# Fitting a nanobody to a LuxR-related regulator from Sutterella

A helical surface that mixes charged and greasy side chains poses an awkward chemical problem. Covering its hydrocarbon is favorable, but any charge covered along with it loses water and needs a new partner. The target here, a LuxR C-terminal-related transcriptional regulator from Sutterella, offers such a surface, and the binder is a 123-residue nanobody.

Target sequence: MRTEKLLAAIERALTIAQSLTSGEPEQTLDSTPASEDSSADEAARQAALTEAARTAFLSLSDRERQAALLAVSGLTNRQIAERLEIAVRTVEFHRAGSMRKLGCHSAAELKAKLSLVPEAREAFE

Starting nanobody: QVQLVETGGGLVQAGGSLRLSCAASGSTSSLFRMGWFRQAPGKEREFVATIDVIIERTYYADSVKGRFTISRDNGKNMVYLQMHSLKPEDTAIYYCAAKAFSYNLPPGEYDYWGQGTQVTVSS

Modelled complex:
């Protein structure tokens, strides 16, 4: 097996459960009529959510991306500041920017959304 | 664009040690993974080791675990492969590779490759 495929397989395995448990904020399905083609509707909604998250992630500045990835990897703002050699207040600024552009309101939401994006998942998982 | 330059290859006796270096230059802030691959004559290129340059996790091929160590110099875009207990089977051209965030490549493929450096381990 080629090494690149092995690394991708390992990374996918490490993140699968998390992406499945992220919950879809727009999934208030109890209001949706039952018996529609719900499997196709769910697939379309997942694809749209994934593409929106991917577009937003790839539009982040390098600093916003770095701060977000380090945060979901478990580093505190102080640790991120040390790693990136910037002030803690600057980390807060970049994290706020990333949260706004990704439409996230909590660290758990940020991790769940980044887990939808293969490019992000490769970098933190 | 990113340019990768390997140095440190050479001839070494079995059981010896060697350190390879990879310098990245250009638009390196988008890189998130760097690593080493090798190709022996007549064989396919194979994975050796990678390091995630943002979170600094490392991964190794089974054949080199315990003998090779990948590391980086924080802030300098340098990645090193320290090789100990070298065997004739380690003889190959060693390539540095790097991944960036990009719309243009599928996940799991490396965007940039160096020209390679020869490592020859004699009996």
């Amino acid at each position: 097996m080629r090494t690149e495929k092995l690394l991708a397989a390992i990374e996918r395995a490490l993140t699968i459960a998390q992406s499945l448990t992220s919950g879809e904020p727009e999934q208030t399905l109890d209001s949706t009529p039952a018996s529609e083609d719900s499997s196709a509707d769910e697939a379309a909604r997942q694809a749209a959510l994934t593409e929106a998250a991917r577009t937003a992630f790839l539009s982040l500045s390098d600093r916003e991306r770095q701060a977000a990835l380090l945060a979901v990897s478990g580093l505190t703002n102080r640790q991120i500041a040390e790693r990136l050699e910037i002030a803690v207040r600057t980390v807060e600024f970049h994290r706020a920017g990333s949260m706004r552009k990704l439409g996230c309101h909590s660290a758990a939401e940020l991790k769940a959304k980044l887990s939808l994006v293969p490019e992000a998942r490769e970098a933190f998982e | 664009q990113v340019q990768l330059v390997e140095t440190g290859g050479g001839l070494v006796q079995a059981g010896g040690s060697l350190r390879l270096s990879c310098a990245a230059s250009g638009s390196t802030s988008s890189l998130f993974r760097m690593g080493w691959f090798r190709q022996a004559p007549g064989k396919e290129r194979e994975f050796v080791a990678t390091i995630d340059v943002i979170i600094e996790r490392t991964y190794y091929a089974d054949s080199v675990k315990g003998r090779f160590t990948i590391s980086r110099d924080n802030g300098k875009n340098m990645v090193y492969l320290q090789m100990h207990s070298l065997k004739p089977e380690d003889t190959a051209i060693y390539y540095c590779a790097a991944k960036a965030f990009s719309y243009n490549l599928p996940p799991g493929e490396y965007d940039y490759w160096g020209q390679g450096t020869q490592v020859t381990v004699s009996s």

All structures and binding effects described here come from computation, not measurement. Residues are numbered sequentially along each chain, not by an antibody scheme. Each step mutates the baseline, the best design so far, and is compared with it. The first baseline is the starting nanobody, which has no reliably predicted placement on the target.

## Step 1: aspartate in place of Ile54, valine in place of Glu56

For this binder, the two mutations are predicted to hinder binding, and neither is kept. Together they move a negative charge within CDR2, one of the nanobody's three recognition loops. Neither design docks convincingly, so no contact explains the loss.

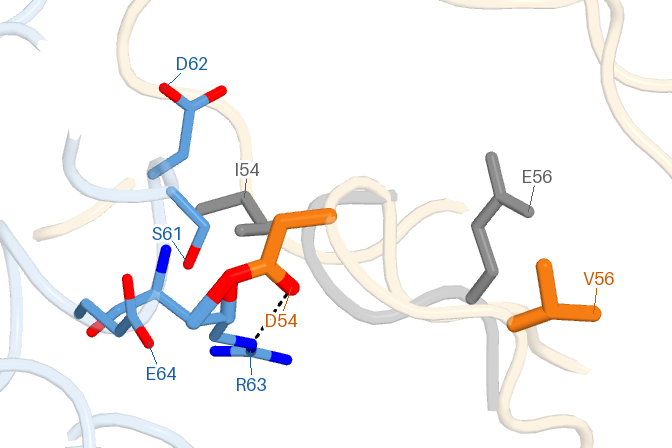
Asp54 and Val56 near target Ser61, Asp62, Arg63 and Glu64, with the old binder laid onto the new pose; in close-ups, old side chains are gray, new ones orange and target residues blue. Only one of the repeated predictions is pictured each time, with dashes for its possible hydrogen bonds; only those that persist from model to model count as bonds in the text.

## Step 2: histidine in place of Arg33, isoleucine in place of Phe101

Relative to the baseline, this pair weakens the predicted interaction and is dropped. CDR1 gives up a dependable positive charge and CDR3 an aromatic ring. With the placement still uncertain, either change could be responsible.

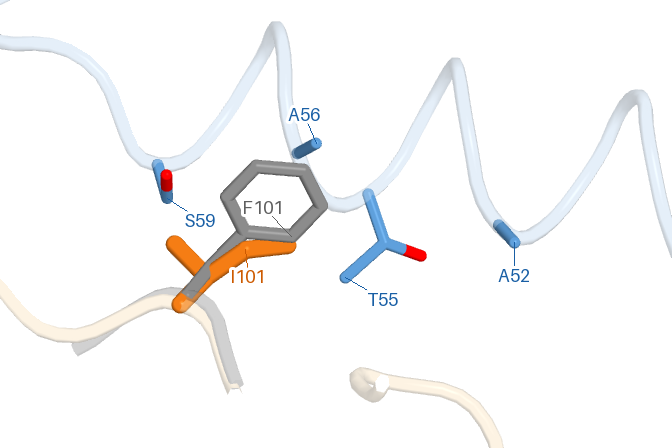
Isoleucine in place of Phe101 near target Ala52, Thr55, Ala56 and Ser59, with the old binder laid onto the new pose.

## Step 3: leucine in place of Pro107

In the modelled complex, the Leu107 variant binds about as favorably as the baseline. Leucine frees the CDR3 backbone from proline's ring, but no definite binding mode emerges, and proline stays.

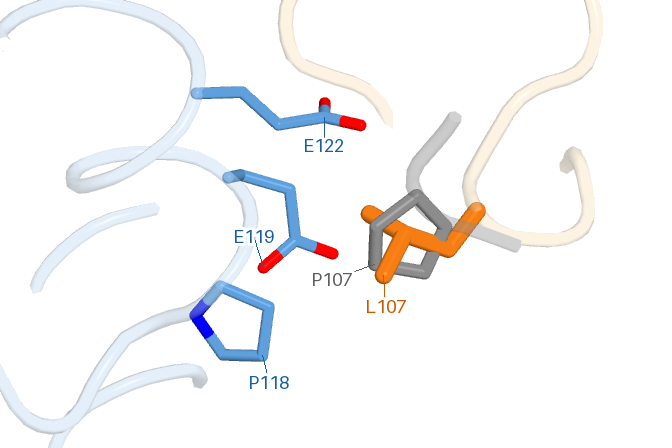
Leucine in place of Pro107, with target Pro118, Glu119 and Glu122.

## Step 4: glycine in place of Phe32

The Gly32 variant's predicted affinity is lower than the baseline's, so it is set aside. Removing the side chain may cost CDR1 packing surface or rigidity, though there is no trustworthy pose to check this against.

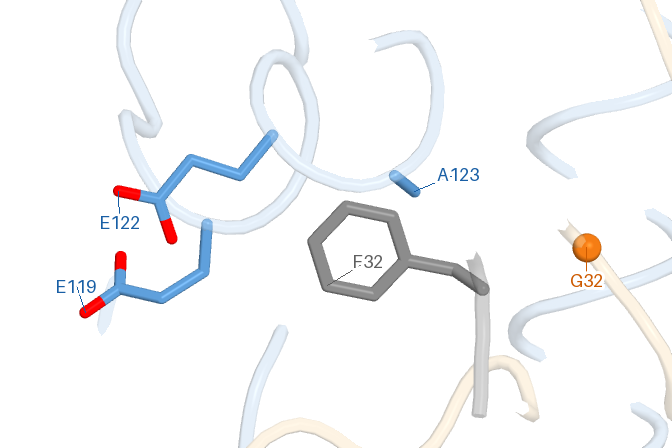
Glycine in place of Phe32, with target Glu119, Glu122 and Ala123.

## Step 5: leucine in place of Phe32, threonine in place of Arg57

For this binder, these mutations are expected to hinder binding, and both are discarded. CDR1 stays hydrophobic at position 32 but loses the ring, while CDR2 loses a long cation. The docking remains too uncertain to suggest a cause.

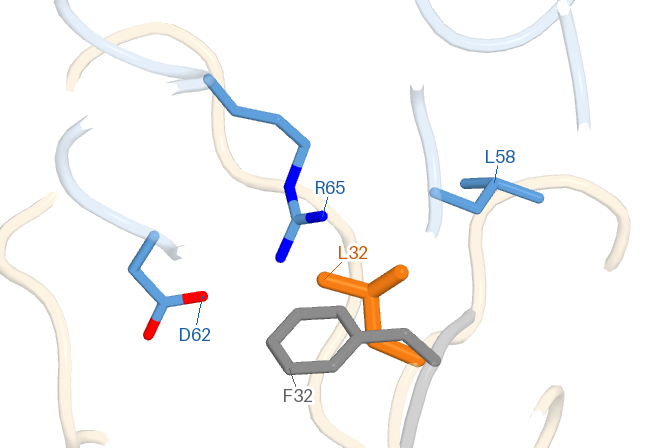
Leucine in place of Phe32 near target Leu58, Asp62 and Arg65, with the old binder laid onto the new pose.

## Step 6: tyrosine in place of Phe32, asparagine in place of Asp52

Relative to the baseline, this pair makes the predicted interaction far stronger, and both mutations are carried forward. A well-defined pose now appears. In CDR1, Tyr32 rests against the target's Glu119, Glu122 and Ala123 and hydrogen-bonds to Glu122. In CDR2, Asn52 touches Ala123 and hydrogen-bonds to the backbone of Glu122 and Ala123.

Each mutation adds a hydrogen-bond donor, and asparagine also removes a negative charge that this acidic stretch would probably repel. Because they arrive together, neither can take the credit alone.

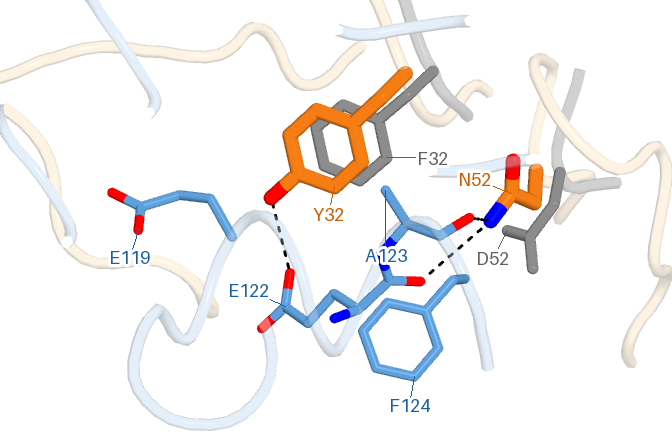
Tyr32 and Asn52 replacing phenylalanine and aspartate, with target Glu119, Glu122, Ala123 and Phe124.

## Step 7: arginine in place of Tyr103

In the modelled complex, the Arg103 variant binds more favorably and becomes the baseline. At this CDR3 position, tyrosine lies against the target's Thr55 and Leu58 and makes a backbone hydrogen bond to Arg54; arginine retains only the Leu58 contact. Elsewhere, binder Arg33 and Lys99 settle against Glu122, while Tyr32 loses its hydrogen bond to that residue and Pro107 leaves Glu119.

The local contacts do not explain the gain. Added positive charge may simply suit an acidic target.

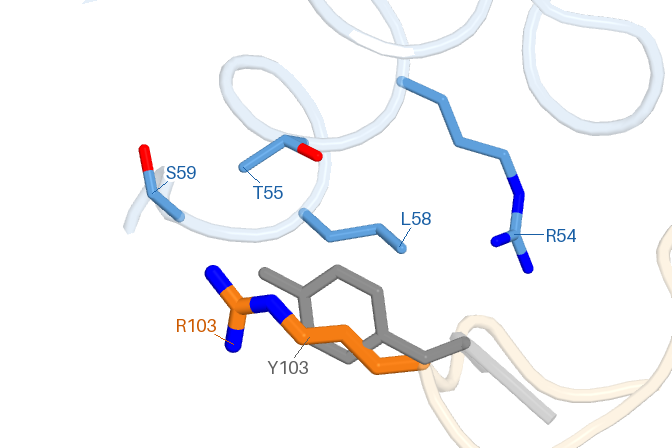
Arginine in place of Tyr103, with target Arg54, Thr55, Leu58 and Ser59.

## Step 8: leucine in place of Pro107

On this baseline, the Leu107 variant's predicted affinity is far lower, and proline is retained. Proline sits against the target's Pro118; leucine reaches Glu122 as well, and the nanobody shifts. Binder Tyr32 regains its hydrogen bond to Glu122 and Tyr59 meets Leu6, but Tyr32 leaves Glu119, Arg33 stops packing on Glu122, and Ser102 loses a backbone hydrogen bond to Arg54. In this setting, the larger side chain seems to unsettle its neighbors.

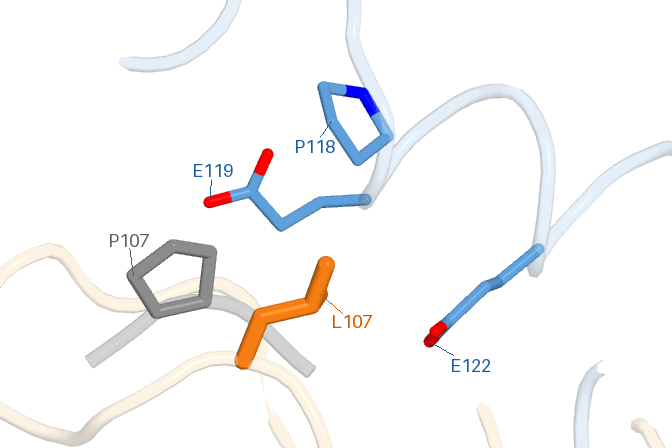
Leucine in place of Pro107 near target Pro118, Glu119 and Glu122, with the old binder laid onto the new pose.

## Step 9: phenylalanine in place of Tyr32, isoleucine in place of Leu105

For this binder, the pair is predicted to hinder binding severely and is rejected. Phe32 still touches the target's Glu122 and Ala123, but not Glu119. In CDR3, Ile105 loses leucine's backbone hydrogen bond to target Arg54; binder Arg103 makes one instead, with the two positive charges close together. CDR2 also loosens its hold on Glu122 and Glu125. The missing hydroxyl, the branching next to isoleucine's backbone, or both could be at fault.

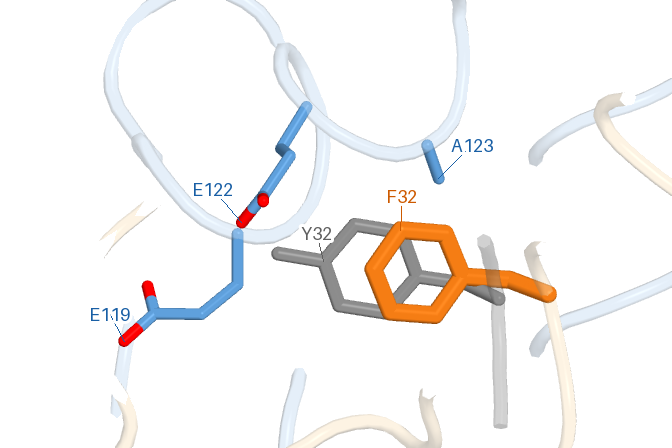
Phenylalanine in place of Tyr32, with target Glu119, Glu122 and Ala123.

## Step 10: tryptophan in place of Phe101, glutamate in place of Pro107

Relative to the baseline, these mutations weaken the computed interaction and are not kept. Phe101 nestles among the target's Phe57, Arg65, Leu69, Glu119 and Ala123; tryptophan keeps all but Ala123. Glu107 only grazes Pro118. The pose moves, bringing binder Asn52 against Glu122 but pulling Tyr32 off Glu122 and Ala123. Extra bulk at 101 and a carboxylate near an acidic helix are both plausible costs.

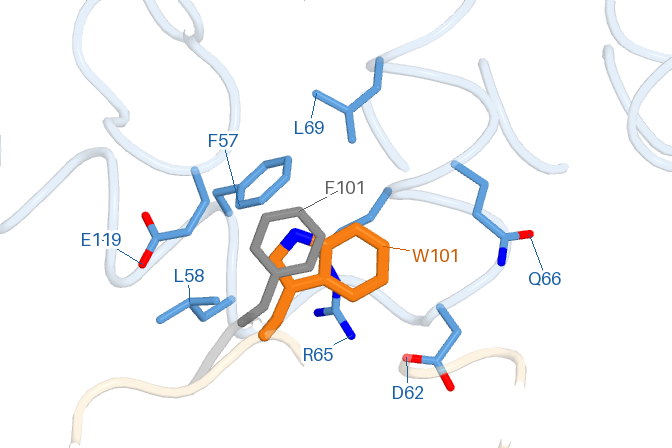
Tryptophan in place of Phe101, with target Phe57, Leu58, Arg65, Leu69 and Glu119.

## Step 11: aspartate in place of Ser29

In the modelled complex, the Asp29 variant binds about as favorably as the baseline, so serine stays. This CDR1 serine hydrogen-bonds to the target's Asp62. Aspartate remains in contact but trades that bond for a close approach of like charges. The contacts would suggest a penalty and do not explain its absence.

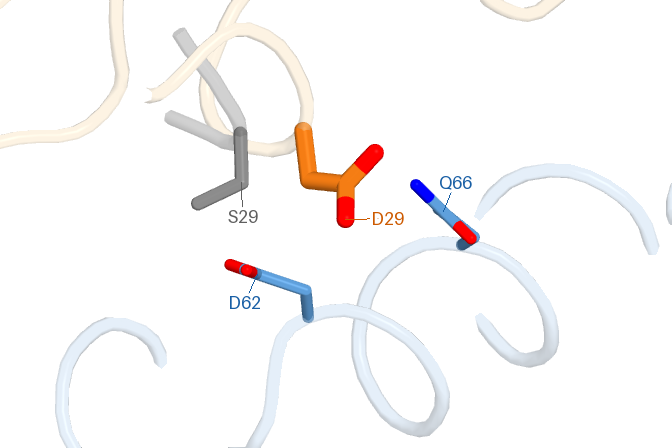
Aspartate in place of Ser29, with target Asp62 and Gln66.

## Step 12: lysine in place of Tyr32, valine in place of Pro107

This variant's predicted affinity is far below the baseline's, and it is discarded. Tyr32's contacts with target Glu119, Glu122 and Ala123, and Pro107's with Pro118, give way to a complex with no dependable pose. Lysine might seem a natural partner for glutamates, but it lacks tyrosine's flat face; valine may equally have disturbed CDR3.

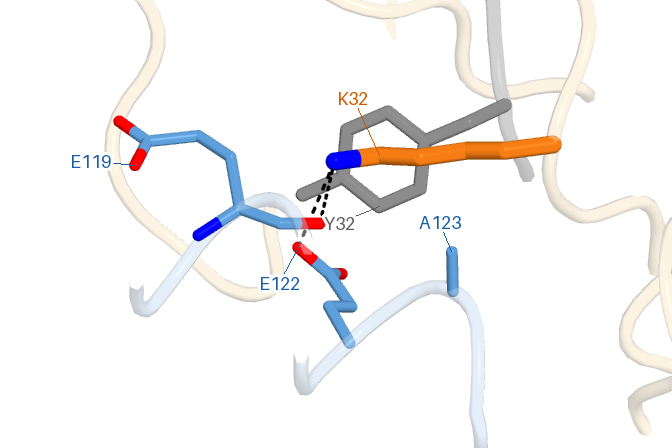
Lysine in place of Tyr32, with target Glu119, Glu122 and Ala123.

## Step 13: serine in place of Arg57, aspartate in place of Pro107

For this binder, the two mutations are expected to hinder binding greatly, and neither is adopted. Arg57 lies along the target's Glu125 and hydrogen-bonds to its backbone, whereas the short serine makes no lasting contact. Asp107 loses Pro118, and binder Leu105 loses its backbone bond to Arg54. Both changes make the nanobody more negative, which probably suits this acidic region poorly.

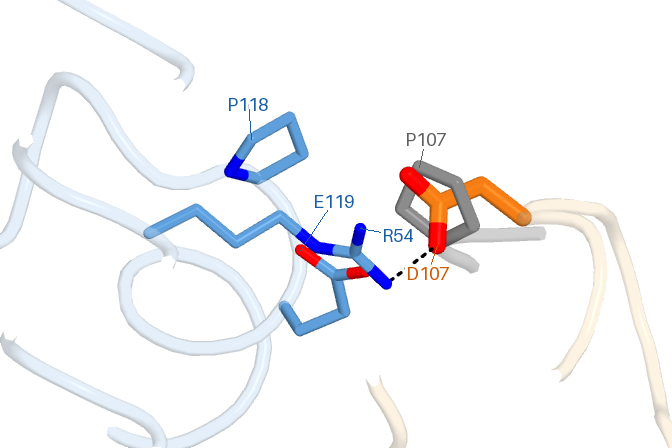
Aspartate in place of Pro107, with target Arg54, Pro118 and Glu119.

## Step 14: isoleucine in place of Tyr32

Relative to the baseline, Ile32 weakens the predicted interaction, so tyrosine remains. Like phenylalanine, isoleucine touches the target's Glu122 and Ala123 but misses Glu119. The nanobody shifts, and CDR2 gains contacts with Gln66, Leu69 and Phe124 while Asn52 loses its backbone bond to Glu122 and its packing on Ala123. This single mutation shows that tyrosine itself matters, perhaps because its long, polar-tipped ring reaches Glu119.

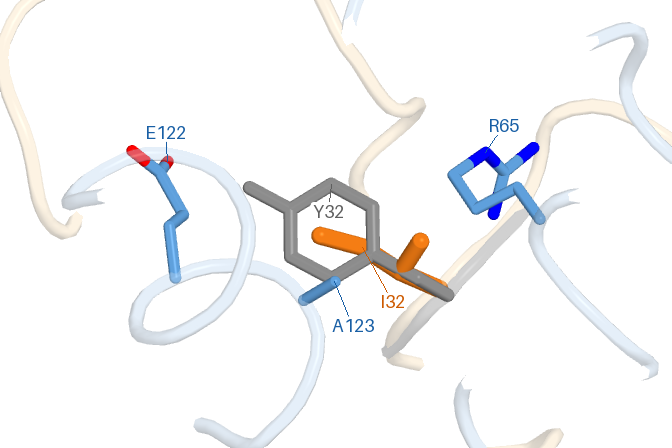
Isoleucine in place of Tyr32 near target Arg65, Glu122 and Ala123, with the old binder laid onto the new pose.

## Step 15: asparagine in place of Arg103

In the modelled complex, the Asn103 variant binds less favorably and is dropped. It still touches the target's Leu58, and binder Tyr32 recovers its hydrogen bond to Glu122, but Pro107 slips off Pro118. Tyrosine, asparagine and arginine all contact Leu58, so arginine's advantage more likely comes from its charge.

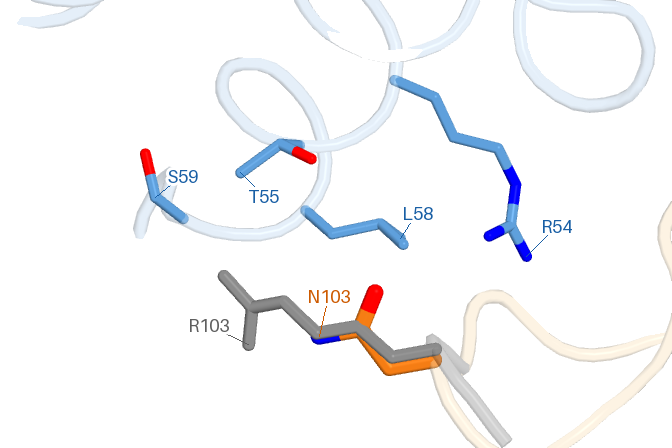
Asparagine in place of Arg103, with target Arg54, Thr55, Leu58 and Ser59.

## Step 16: arginine in place of Lys99, leucine in place of Pro107

This variant's predicted affinity is higher than the baseline's, and both CDR3 mutations are carried forward. Lys99 forms a salt bridge with the target's Glu122, whereas Arg99 has no persistent target contact. Leu107 covers Glu119 as well as Pro118. The pose shifts: binder Tyr32 leaves Glu122 and Ala123 and Arg33 loses a backbone bond to Glu122, but Asn52 and Ile55 engage Glu122 and Ile54 meets Gln66.

Leu107 alone does badly on the same baseline in step 8, so Arg99 makes the difference, apparently indirectly, perhaps by reshaping the loop. Arg99 is untested without leucine.

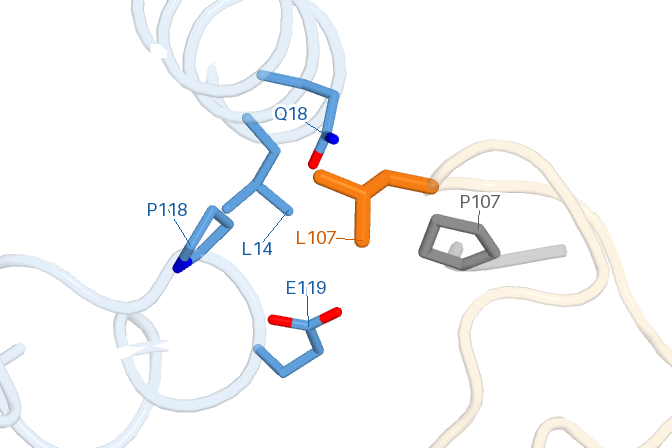
Leucine in place of Pro107 near target Leu14, Gln18, Pro118 and Glu119, with the old binder laid onto the new pose.

## Step 17: threonine in place of Ser30, arginine in place of Leu107

For this binder, the pair is predicted to hinder binding sharply and is not retained. In CDR1, serine and threonine alike only brush the target's Asp62. Arg107 gives up leucine's packing on Pro118 and Glu119 without finding a stable partner, and the pose changes. That lost packing is the likelier cause, although the mutations are not tested separately.

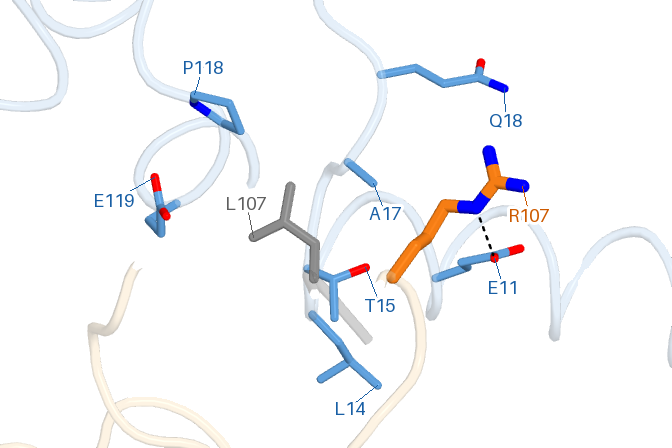
Arginine in place of Leu107, with target Glu11, Leu14, Gln18, Pro118 and Glu119.

## Step 18: lysine in place of Arg33

Relative to the baseline, Lys33 makes the predicted interaction neither stronger nor weaker, and arginine stays. Arg33 forms salt bridges with the target's Glu11 and Glu122. In a shifted pose, lysine keeps the Glu122 bridge, loses the other and approaches the like-charged Arg121. A cation paired with Glu122 may be sufficient here.

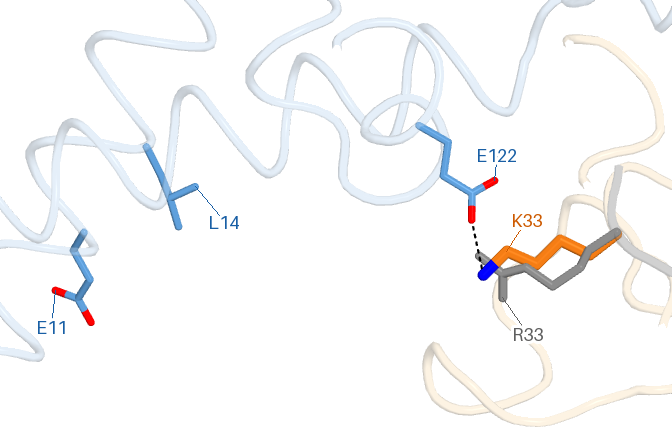
Lysine in place of Arg33, with target Glu11, Leu14 and Glu122.

## What this target asks of a binder

The best design comes from step 16 and differs from the start by Tyr32, Asn52, Arg99, Arg103 and Leu107. It has a confidently modelled interface and is predicted to bind far more favorably.

Final nanobody: QVQLVETGGGLVQAGGSLRLSCAASGSTSSLYRMGWFRQAPGKEREFVATINVIIERTYYADSVKGRFTISRDNGKNMVYLQMHSLKPEDTAIYYCAARAFSRNLPLGEYDYWGQGTQVTVSS

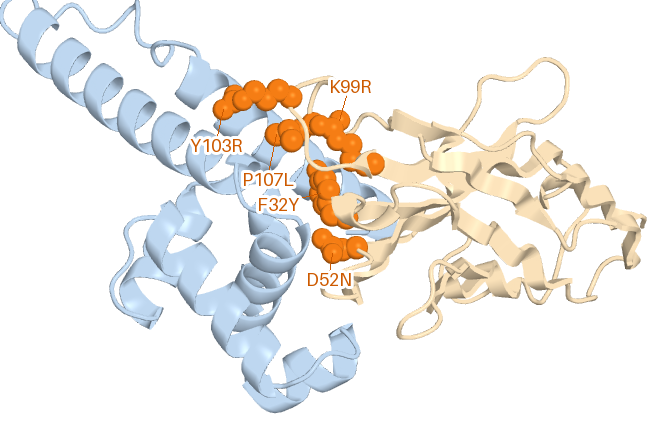
The whole final complex, with the target pale blue, the binder pale orange and the side chains that differ from the start as orange spheres.

The predictions favor cations and hydrogen-bond donors around the target's acidic C-terminal stretch. Target Glu122 is the hub, met by the binder's Arg33, Asn52 and Tyr59, while Arg57 and Tyr59 hold Glu125. Lysine also serves at 33, and tyrosine is preferred at 32, against Glu119. Binder Arg103 now pairs with target Glu51 and hydrogen-bonds to Thr55, despite the nearby Arg54.

Nonpolar side chains carry much of the rest. Binder Phe101 lies among target Phe57, Leu58, Arg65, Leu69 and Glu119; Ile54 covers Gln66, Leu69 and Leu70; Ile55 rests on Glu122 and Ala123; and the framework's Phe47 meets Leu7. Against target Pro118, position 107 does best as proline alongside Lys99 or leucine alongside Arg99.

The predictions disfavor small or aliphatic residues at 32, neutral replacements for Arg103, and Leu107 with Lys99 in the docked design. Variants with a charge at 107, or without Arg57 or Phe101, also fare worse, though each carries a second mutation. Above all, they favor side chains chosen together, since one substitution can be neutral, harmful or part of a gain depending on the rest of the binder.